Engineer: The target is a bacterial clan AA aspartic protease, with the sequence MGLIYADIELANAKNGSLKSMVVKALVDTGAMTLCIPEHIAIQLQLQEIDKREVTAADERRHVVPYVGPVQIKFANRTCFTGALVIGESVLLGAVPMEDMDLVISPSGQTVTVNPKSPNIPSVVVK

The starting minibinder is DDLDEELEEAMRNPLFAAVFNGMLSSRRLRRFARRHPRRMRRLVRRFFERMEELLREGEDDEDRIKLRALFAFMDDWHRAARRAAARQ

Predicted starting complex, target first:
């Protein structure tokens, strides 16, 4: 199975006047959360709300910024999450996939909204 | 009830309300709450306990306290849900 990508919209949920970004995210169900590169965190003006420990490729544990709140949109689905600031690619992890009820298509090449629930309304939060 | 009053005050924060209401739209979260009401109550209690812990640790940004506690709640819930699924 090759690499799977999804185009997702990221926004700073704290500041609705900032423009959102559409980014190409690598689907990585081995990661639990959204991961974003530093330049995206800066462009979206995301605030550090916590620090999280991750295990890097050198097998050492590192403490990285956890920023947010981030709003993610895909098709008619949305969720709110924090993001780890790490790496050079946007990674779409298992938690946001589950929160938006997204699945990998039967061909294993694309991400889709779960076909068993195609018409679930997006949550509107004011 | 103290939990109701604390939740009502937290919902006055627009960011907390946005994240909390987005969370409530999750079919998996609502299903978990119906199937495991005592576990859900414990998770909610830990959420408020964490807010108090953050205040005692010297955090003074009210928005940051609420968001840290809320995203920690989401992590705890996801962990609990995966454990329940693995036992079946």
């Amino acid at each position: 199975m090759g690499l799977i990508y999804a185009d997702i919209e990221l926004a700073n949920a704290k500041n609705g006047s900032l423009k959102s970004m559409v980014v190409k995210a690598l689907v990585d169900t081995g990661a639990m959360t959204l991961c974003i590169p530093e330049h995206i965190a800066i462009q979206l003006q995301l605030q550090e709300i916590d620090k999280r420990e991750v295990t890097a490729a050198d097998e050492r544990r590192h403490v990285v910024p956890y920023v947010g709140p981030v709003q993610i949109k895909f098709a008619n689905r949305t969720c709110f999450t924090g993001a780890l600031v790490i790496g050079e690619s946007v990674l779409l992890g298992a938690v946001p996939m589950e929160d938006m009820d997204l699945v990998i298509s039967p061909s294993g090449q694309t991400v889709t909204v779960n076909p068993k629930s195609p018409n679930i309304p997006s949550v509107v939060v004011k | 009830d103290d939990l109701d009053e604390e939740l009502e005050e937290a919902m006055r924060n627009p960011l907390f309300a946005a994240v909390f209401n987005g969370m409530l739209s999750s079919r998996r979260l609502r299903r978990f709450a119906r199937r495991h009401p005592r576990r859900m109550r414990r998770l909610v209690r830990r959420f408020f306990e964490r807010m108090e812990e953050l205040l005692r640790e010297g955090e003074d940004d009210e928005d940051r306290i609420k968001l840290r506690a809320l995203f920690a709640f989401m992590d705890d819930w996801h962990r609990a849900a995966r454990r329940a699924a693995a036992r079946q």

Nothing here is measured; all structures and effects on binding are a model's predictions.

In the first mutant, the binder carries Arg64Glu. Arg64, in helix 5, lies against target Ile49 and hydrogen-bonds to the backbone of Glu48 and Ile49. Is the mutation expected to enhance or reduce affinity?

Analyst: Expected to reduce it greatly, with no reliable binding position emerging. Glutamate cannot donate arginine's hydrogen bonds, and it probably faces repulsion from target Glu48 and Asp50. The starting design remains the parent sequence.

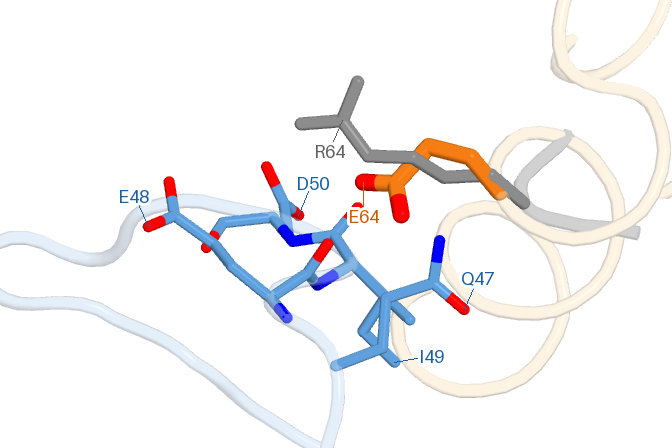
Arg64Glu laid onto the parent's pose near target Glu48, Ile49 and Asp50, with the old side chain gray, the new one orange and target residues blue. Only one of the repeated predictions is pictured each time, with dashes for its possible hydrogen bonds; only those that persist from model to model count as bonds in the text.

Engineer: Binder His78, also in helix 5, touches target Val95 and hydrogen-bonds to Asp99. Does His78Ile make the binder stickier?

Analyst: No, it is predicted to be less sticky, and its placement becomes uncertain. Isoleucine might suit Val95, but it likely leaves Asp99 without a polar partner.

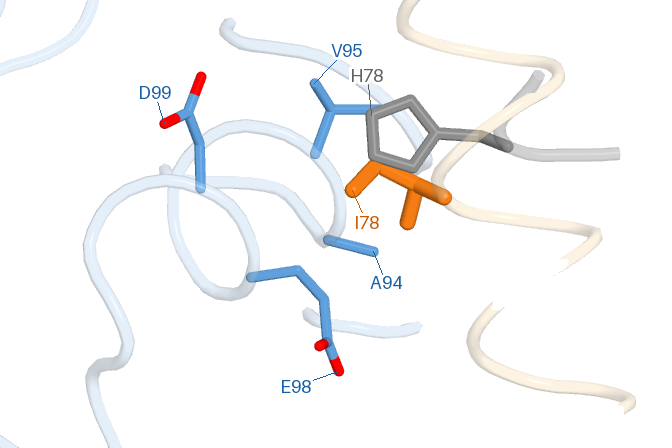
His78Ile near target Val95, Glu98 and Asp99.

Engineer: How would Arg28Phe with Arg64Ile change the interaction? Binder Arg28, in helix 3, rests against target Glu98 and forms a salt bridge with it, while Arg64 holds the target's backbone.

Analyst: It would weaken it severely in the model, leaving no trustworthy pose. Neither hydrophobic side chain can replace arginine's charge or hydrogen bonds, though the pairing hides which loss matters more.

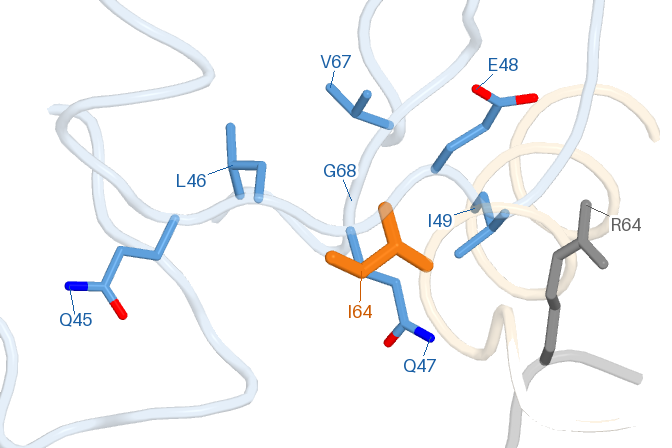
Arg64Ile laid onto the parent's pose near target Gln47, Glu48 and Ile49.

Engineer: Binder Arg82, in helix 5, only grazes target Met32. What verdict would you give Arg82Ile?

Analyst: Very unfavourable; predicted binding drops sharply and the pose is unresolved. So light a contact doesn't explain that, but positive charge may matter near the target's acidic Glu98 and Asp99.

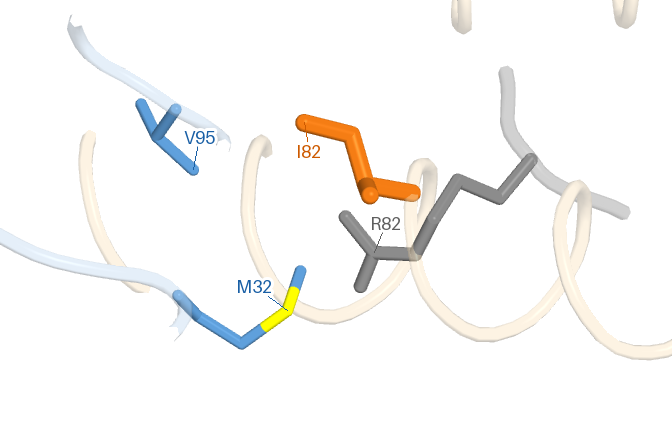
Arg82Ile near target Met32 and Val95.

Engineer: Binder Leu15, in helix 2, sits against target Lys14 and Pro69, and Ala72, in helix 5, brushes target Arg52. Is Leu15Arg with Ala72Gly expected to raise or lower affinity?

Analyst: Expected to lower it greatly, with no dependable placement. Arginine brings a like charge toward target Lys14, and glycine may loosen the helix. Either could be responsible.

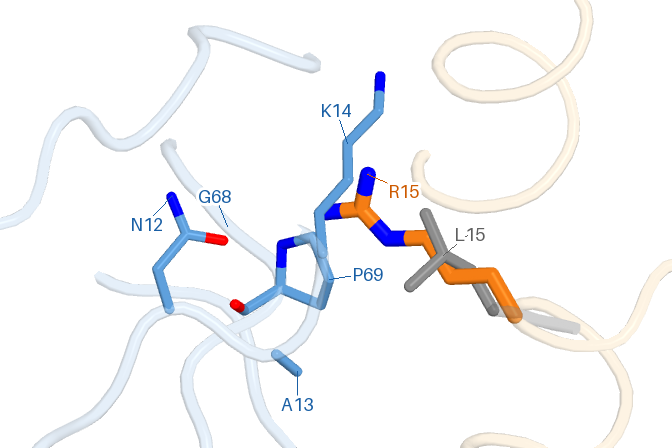
Leu15Arg laid onto the parent's pose near target Ala13, Lys14 and Pro69.

Engineer: In helix 5, binder Leu67 touches target Ile49 and Pro69. Binder Phe71 covers both, along with Tyr66, Phe80, Thr81 and Gly82. Do Leu67Met and Phe71Leu make the binder stickier?

Analyst: No, the prediction is less sticky, with the pose in doubt. Both positions stay hydrophobic, so shape probably matters. Leucine may not cover what the flat ring does, although methionine could share the blame.

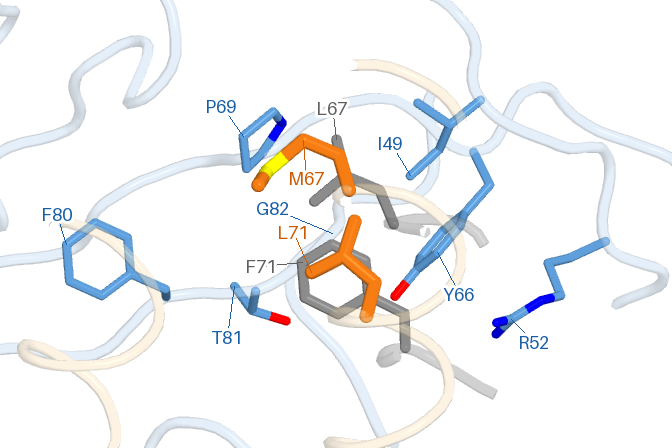
Phe71Leu and Leu67Met near target Ile49, Tyr66, Pro69 and Phe80.

Engineer: Binder Ser26, in the loop between helices 2 and 3, has no lasting target contact. How would Ser26Asn change the interaction?

Analyst: It would strengthen it greatly, according to the model. Asn26 settles against target Glu98 and Asp99 and hydrogen-bonds to Asp99, probably because its amide reaches farther than serine's hydroxyl. As the binder shifts, its Arg82 forms a salt bridge with target Glu98 and its Leu67 meets target Lys14, while its Arg68 loses a hydrogen bond to the backbone of target Ile49. This mutant becomes the parent sequence.

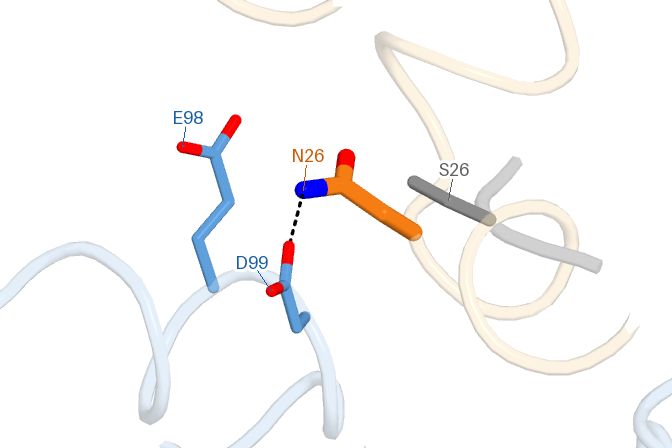
Ser26Asn beside target Glu98 and Asp99.

Engineer: What verdict would you give Leu7Ile with Ala18Gly? Binder Leu7, in helix 1, has no regular contact, while Ala18, in helix 2, rests on target Phe80.

Analyst: Unfavourable; predicted binding goes down. Neither new residue engages the target, and the binder moves so that its Asn26 no longer nestles against target Glu98 and Asp99. Losing alanine's methyl group from Phe80 is a plausible cause, but Leu7Ile could also disturb the binder's fold.

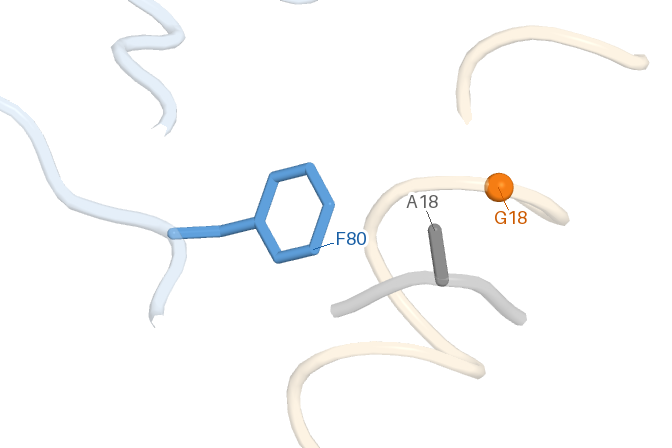
Ala18Gly beside target Phe80.

Engineer: Binder Arg34, in helix 3, makes no steady contact, and His78 still meets target Val95 and Asp99. Is Arg34Glu with His78Arg expected to enhance or reduce affinity?

Analyst: Expected to reduce it. Glu34 stays free, while Arg78 touches Val95 and forms a salt bridge with Asp99. Yet the pose shifts, costing binder Ala18 and Asn26 their packing. Arginine may be too long here, or the charge reversal at 34 may hurt. A new salt bridge is no guarantee of a better interface.

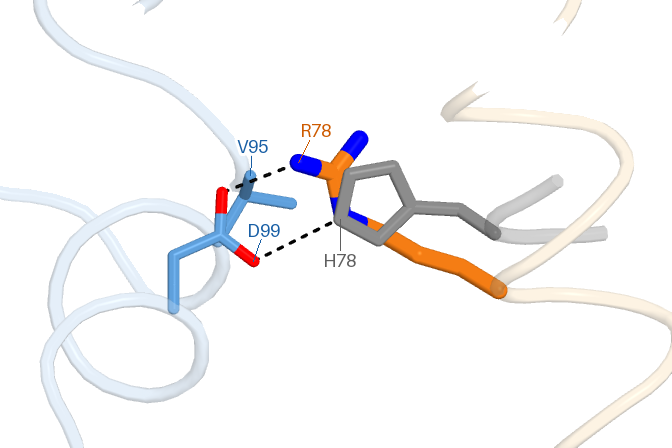
His78Arg beside target Val95 and Asp99.

Engineer: Does Arg34Gln alone, at that same non-contacting position, make the binder stickier?

Analyst: No, it is predicted to be about equally sticky. Gln34 has no steady partner either, and contacts change only around target Ala13 and Lys14. The positive charge seems dispensable here. The parent sequence keeps Arg34.

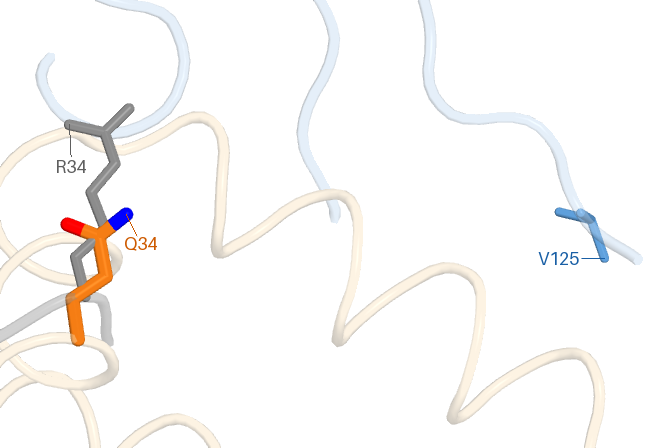
Arg34Gln with target Val125.

Engineer: Neither binder Glu8, in helix 1, nor Gly22, in helix 2, holds a target contact. How would Glu8Arg with Gly22Ala change the interaction?

Analyst: It would strengthen it in the model. Ala22 rests on target Phe80, and binder Met74 now joins it there, while Arg8 just skims target Lys126. The added methyl probably fills a gap and steadies the helix, though neither mutation is tested alone. Both join Asn26 in the new parent sequence.

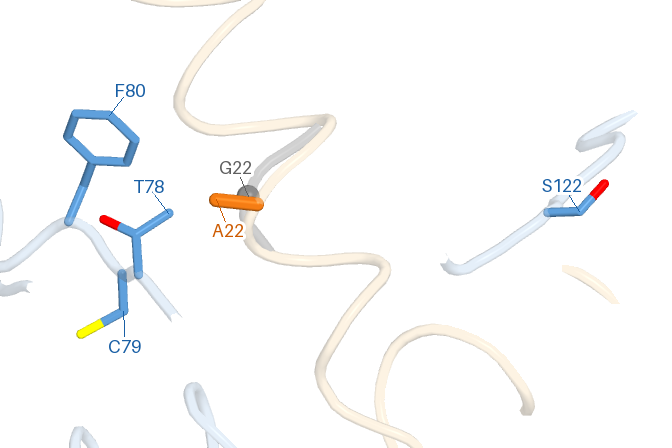
Gly22Ala near target Thr78, Cys79 and Phe80.

Engineer: Binder Leu29, in helix 3, lightly touches target Asp99. What verdict would you give Leu29Val?

Analyst: Strongly unfavourable; predicted binding falls a long way. Val29 loses that touch and the binder shifts, taking its Ala18 and Met74 off target Phe80 and its Asn26 off target Glu98. Shorter, beta-branched valine may support the helix and neighbouring loop poorly.

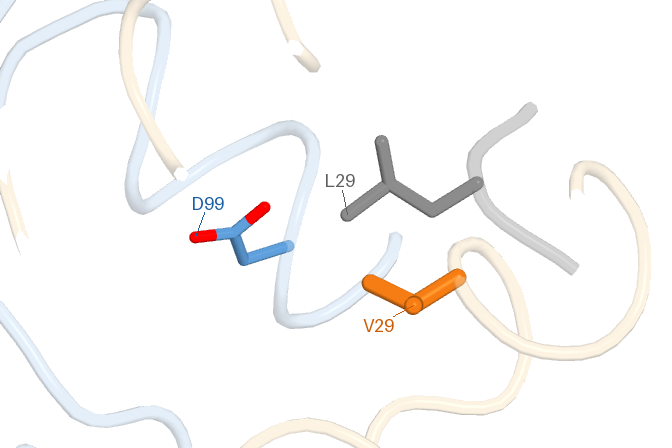
Leu29Val near target Asp99.

Engineer: Binder Asn26 contacts target Glu98 and Asp99, and Leu67 contacts target Lys14, Ile49 and Pro69. Is Asn26Tyr with Leu67Val expected to raise or lower affinity?

Analyst: Expected to lower it greatly. Tyr26 lies against target Cys79 and Asp99 and hydrogen-bonds to the backbone of Phe80 instead of to Asp99. Val67 keeps Ile49 and Pro69 but misses Lys14. Binder Ala18 and Met74 leave Phe80, perhaps because the bulky ring displaces the binder, although the smaller valine may contribute.

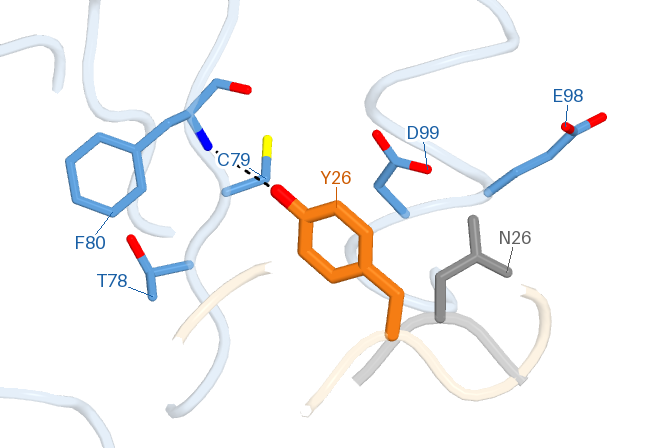
Asn26Tyr near target Cys79, Phe80, Glu98 and Asp99.

Engineer: Do Arg34Glu and Leu70Tyr make the binder stickier? Leu70 is in helix 5 and, like Arg34, has no persistent target contact.

Analyst: No, it is predicted to be far less sticky. Glu34 finds no partner, Tyr70 only grazes target Phe80, and binder Ala18 and Asn26 lose their packing as the pose moves. Tyrosine may crowd the binder's core. However, both mutants carrying Glu34 fare poorly, so a negative charge there remains suspect.

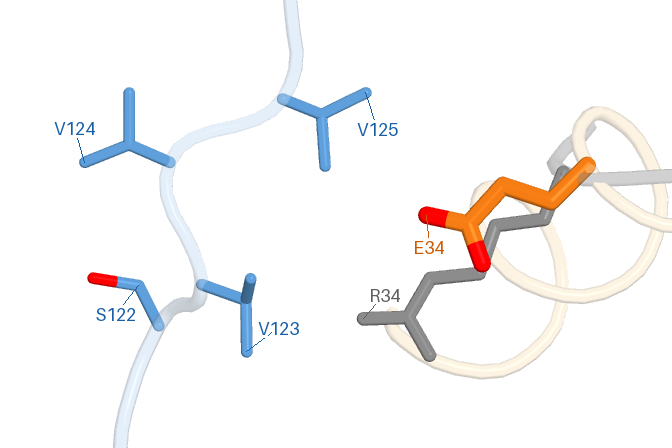
Arg34Glu near target Ser122, Val123, Val124 and Val125.

Engineer: Binder Glu5, in helix 1, lies away from the target. How would Glu5Ala change the interaction?

Analyst: It likely wouldn't change predicted binding. Ala5 is also out of reach, which probably explains the tolerance. Binder Leu15 picks up target Lys14 while binder Leu67 lets go of target Ile49. The parent sequence stays as it is.

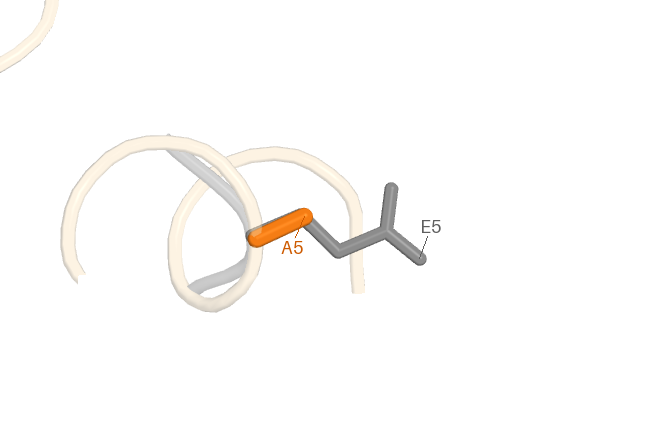
Glu5Ala, with no target residue close enough to be drawn.

Engineer: Binder Met23, in helix 2, has no stable target contact. What verdict would you give Met23Phe?

Analyst: Very unfavourable; computed binding drops steeply. Phe23 hardly reaches target Phe80, and the binder moves, losing the packing of its Ala18 and Asn26. A rigid ring probably fits badly where flexible methionine can adapt.

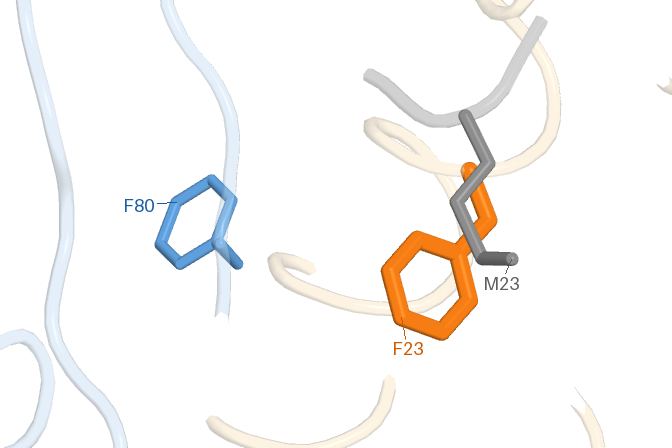
Met23Phe near target Phe80.

Engineer: Binder Arg30, in helix 3, brushes target Pro118 and Pro121. Is Arg30Gln expected to enhance or reduce affinity?

Analyst: Expected to reduce it greatly. Gln30 loses those contacts and the pose shifts. Binder Arg28 and Arg68 gain salt bridges with target Asp101 and Asp50, respectively, but binder Ala18 and Asn26 again lose their packing. Arginine's reach or charge may help orient the binder, though its faint contacts don't account for so large a drop.

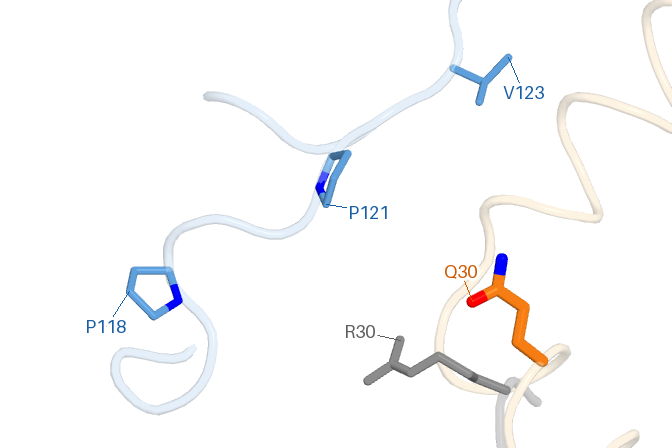
Arg30Gln near target Pro118, Pro121 and Val123.

Engineer: Which design comes out best overall?

Analyst: The one carrying Ser26Asn, Glu8Arg and Gly22Ala, which is predicted to bind far better than the start and has a confidently modelled interface. Its sequence is DDLDEELREAMRNPLFAAVFNAMLSNRRLRRFARRHPRRMRRLVRRFFERMEELLREGEDDEDRIKLRALFAFMDDWHRAARRAAARQ

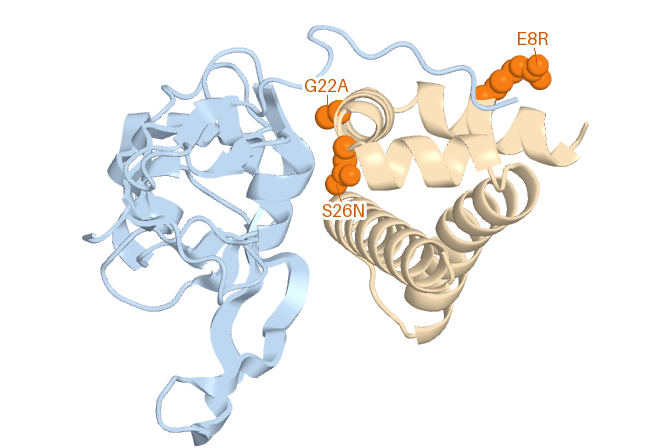
The whole final complex, with the target pale blue, the binder pale orange and the side chains that differ from the start as orange spheres.

Engineer: What does this target want from a binder?

Analyst: The predictions favour a closely fitted hydrophobic centre. Binder Phe71 and Leu67 cover target Ile49 and Pro69, with Leu15 also on Pro69. Small side chains at binder positions 18 and 22 join Val19 and Met74 around target Phe80.

Around that centre, they favour hydrogen-bond donors and complementary charges. Target Asp99 pairs with binder Asn26 and His78, target Glu98 with binder Arg28 and Arg82, and target Asp101 with binder Arg27. Elsewhere, binder Arg64 bonds to the backbone of target Glu48, while binder Asp63 and Asp75 meet target Lys14 and Arg52.

They argue against acid at binder position 64, isoleucine at 78 or 82, a ring at 23, and shortening Leu29 or Arg30. Rings at 26 and 70 and glycine at 18 also look risky, though each appears only alongside another mutation. Above all, the predictions favour keeping the binder seated on target Phe80 and the Glu98–Asp99 patch together, since new contacts elsewhere repeatedly fail to make up for losing that fit.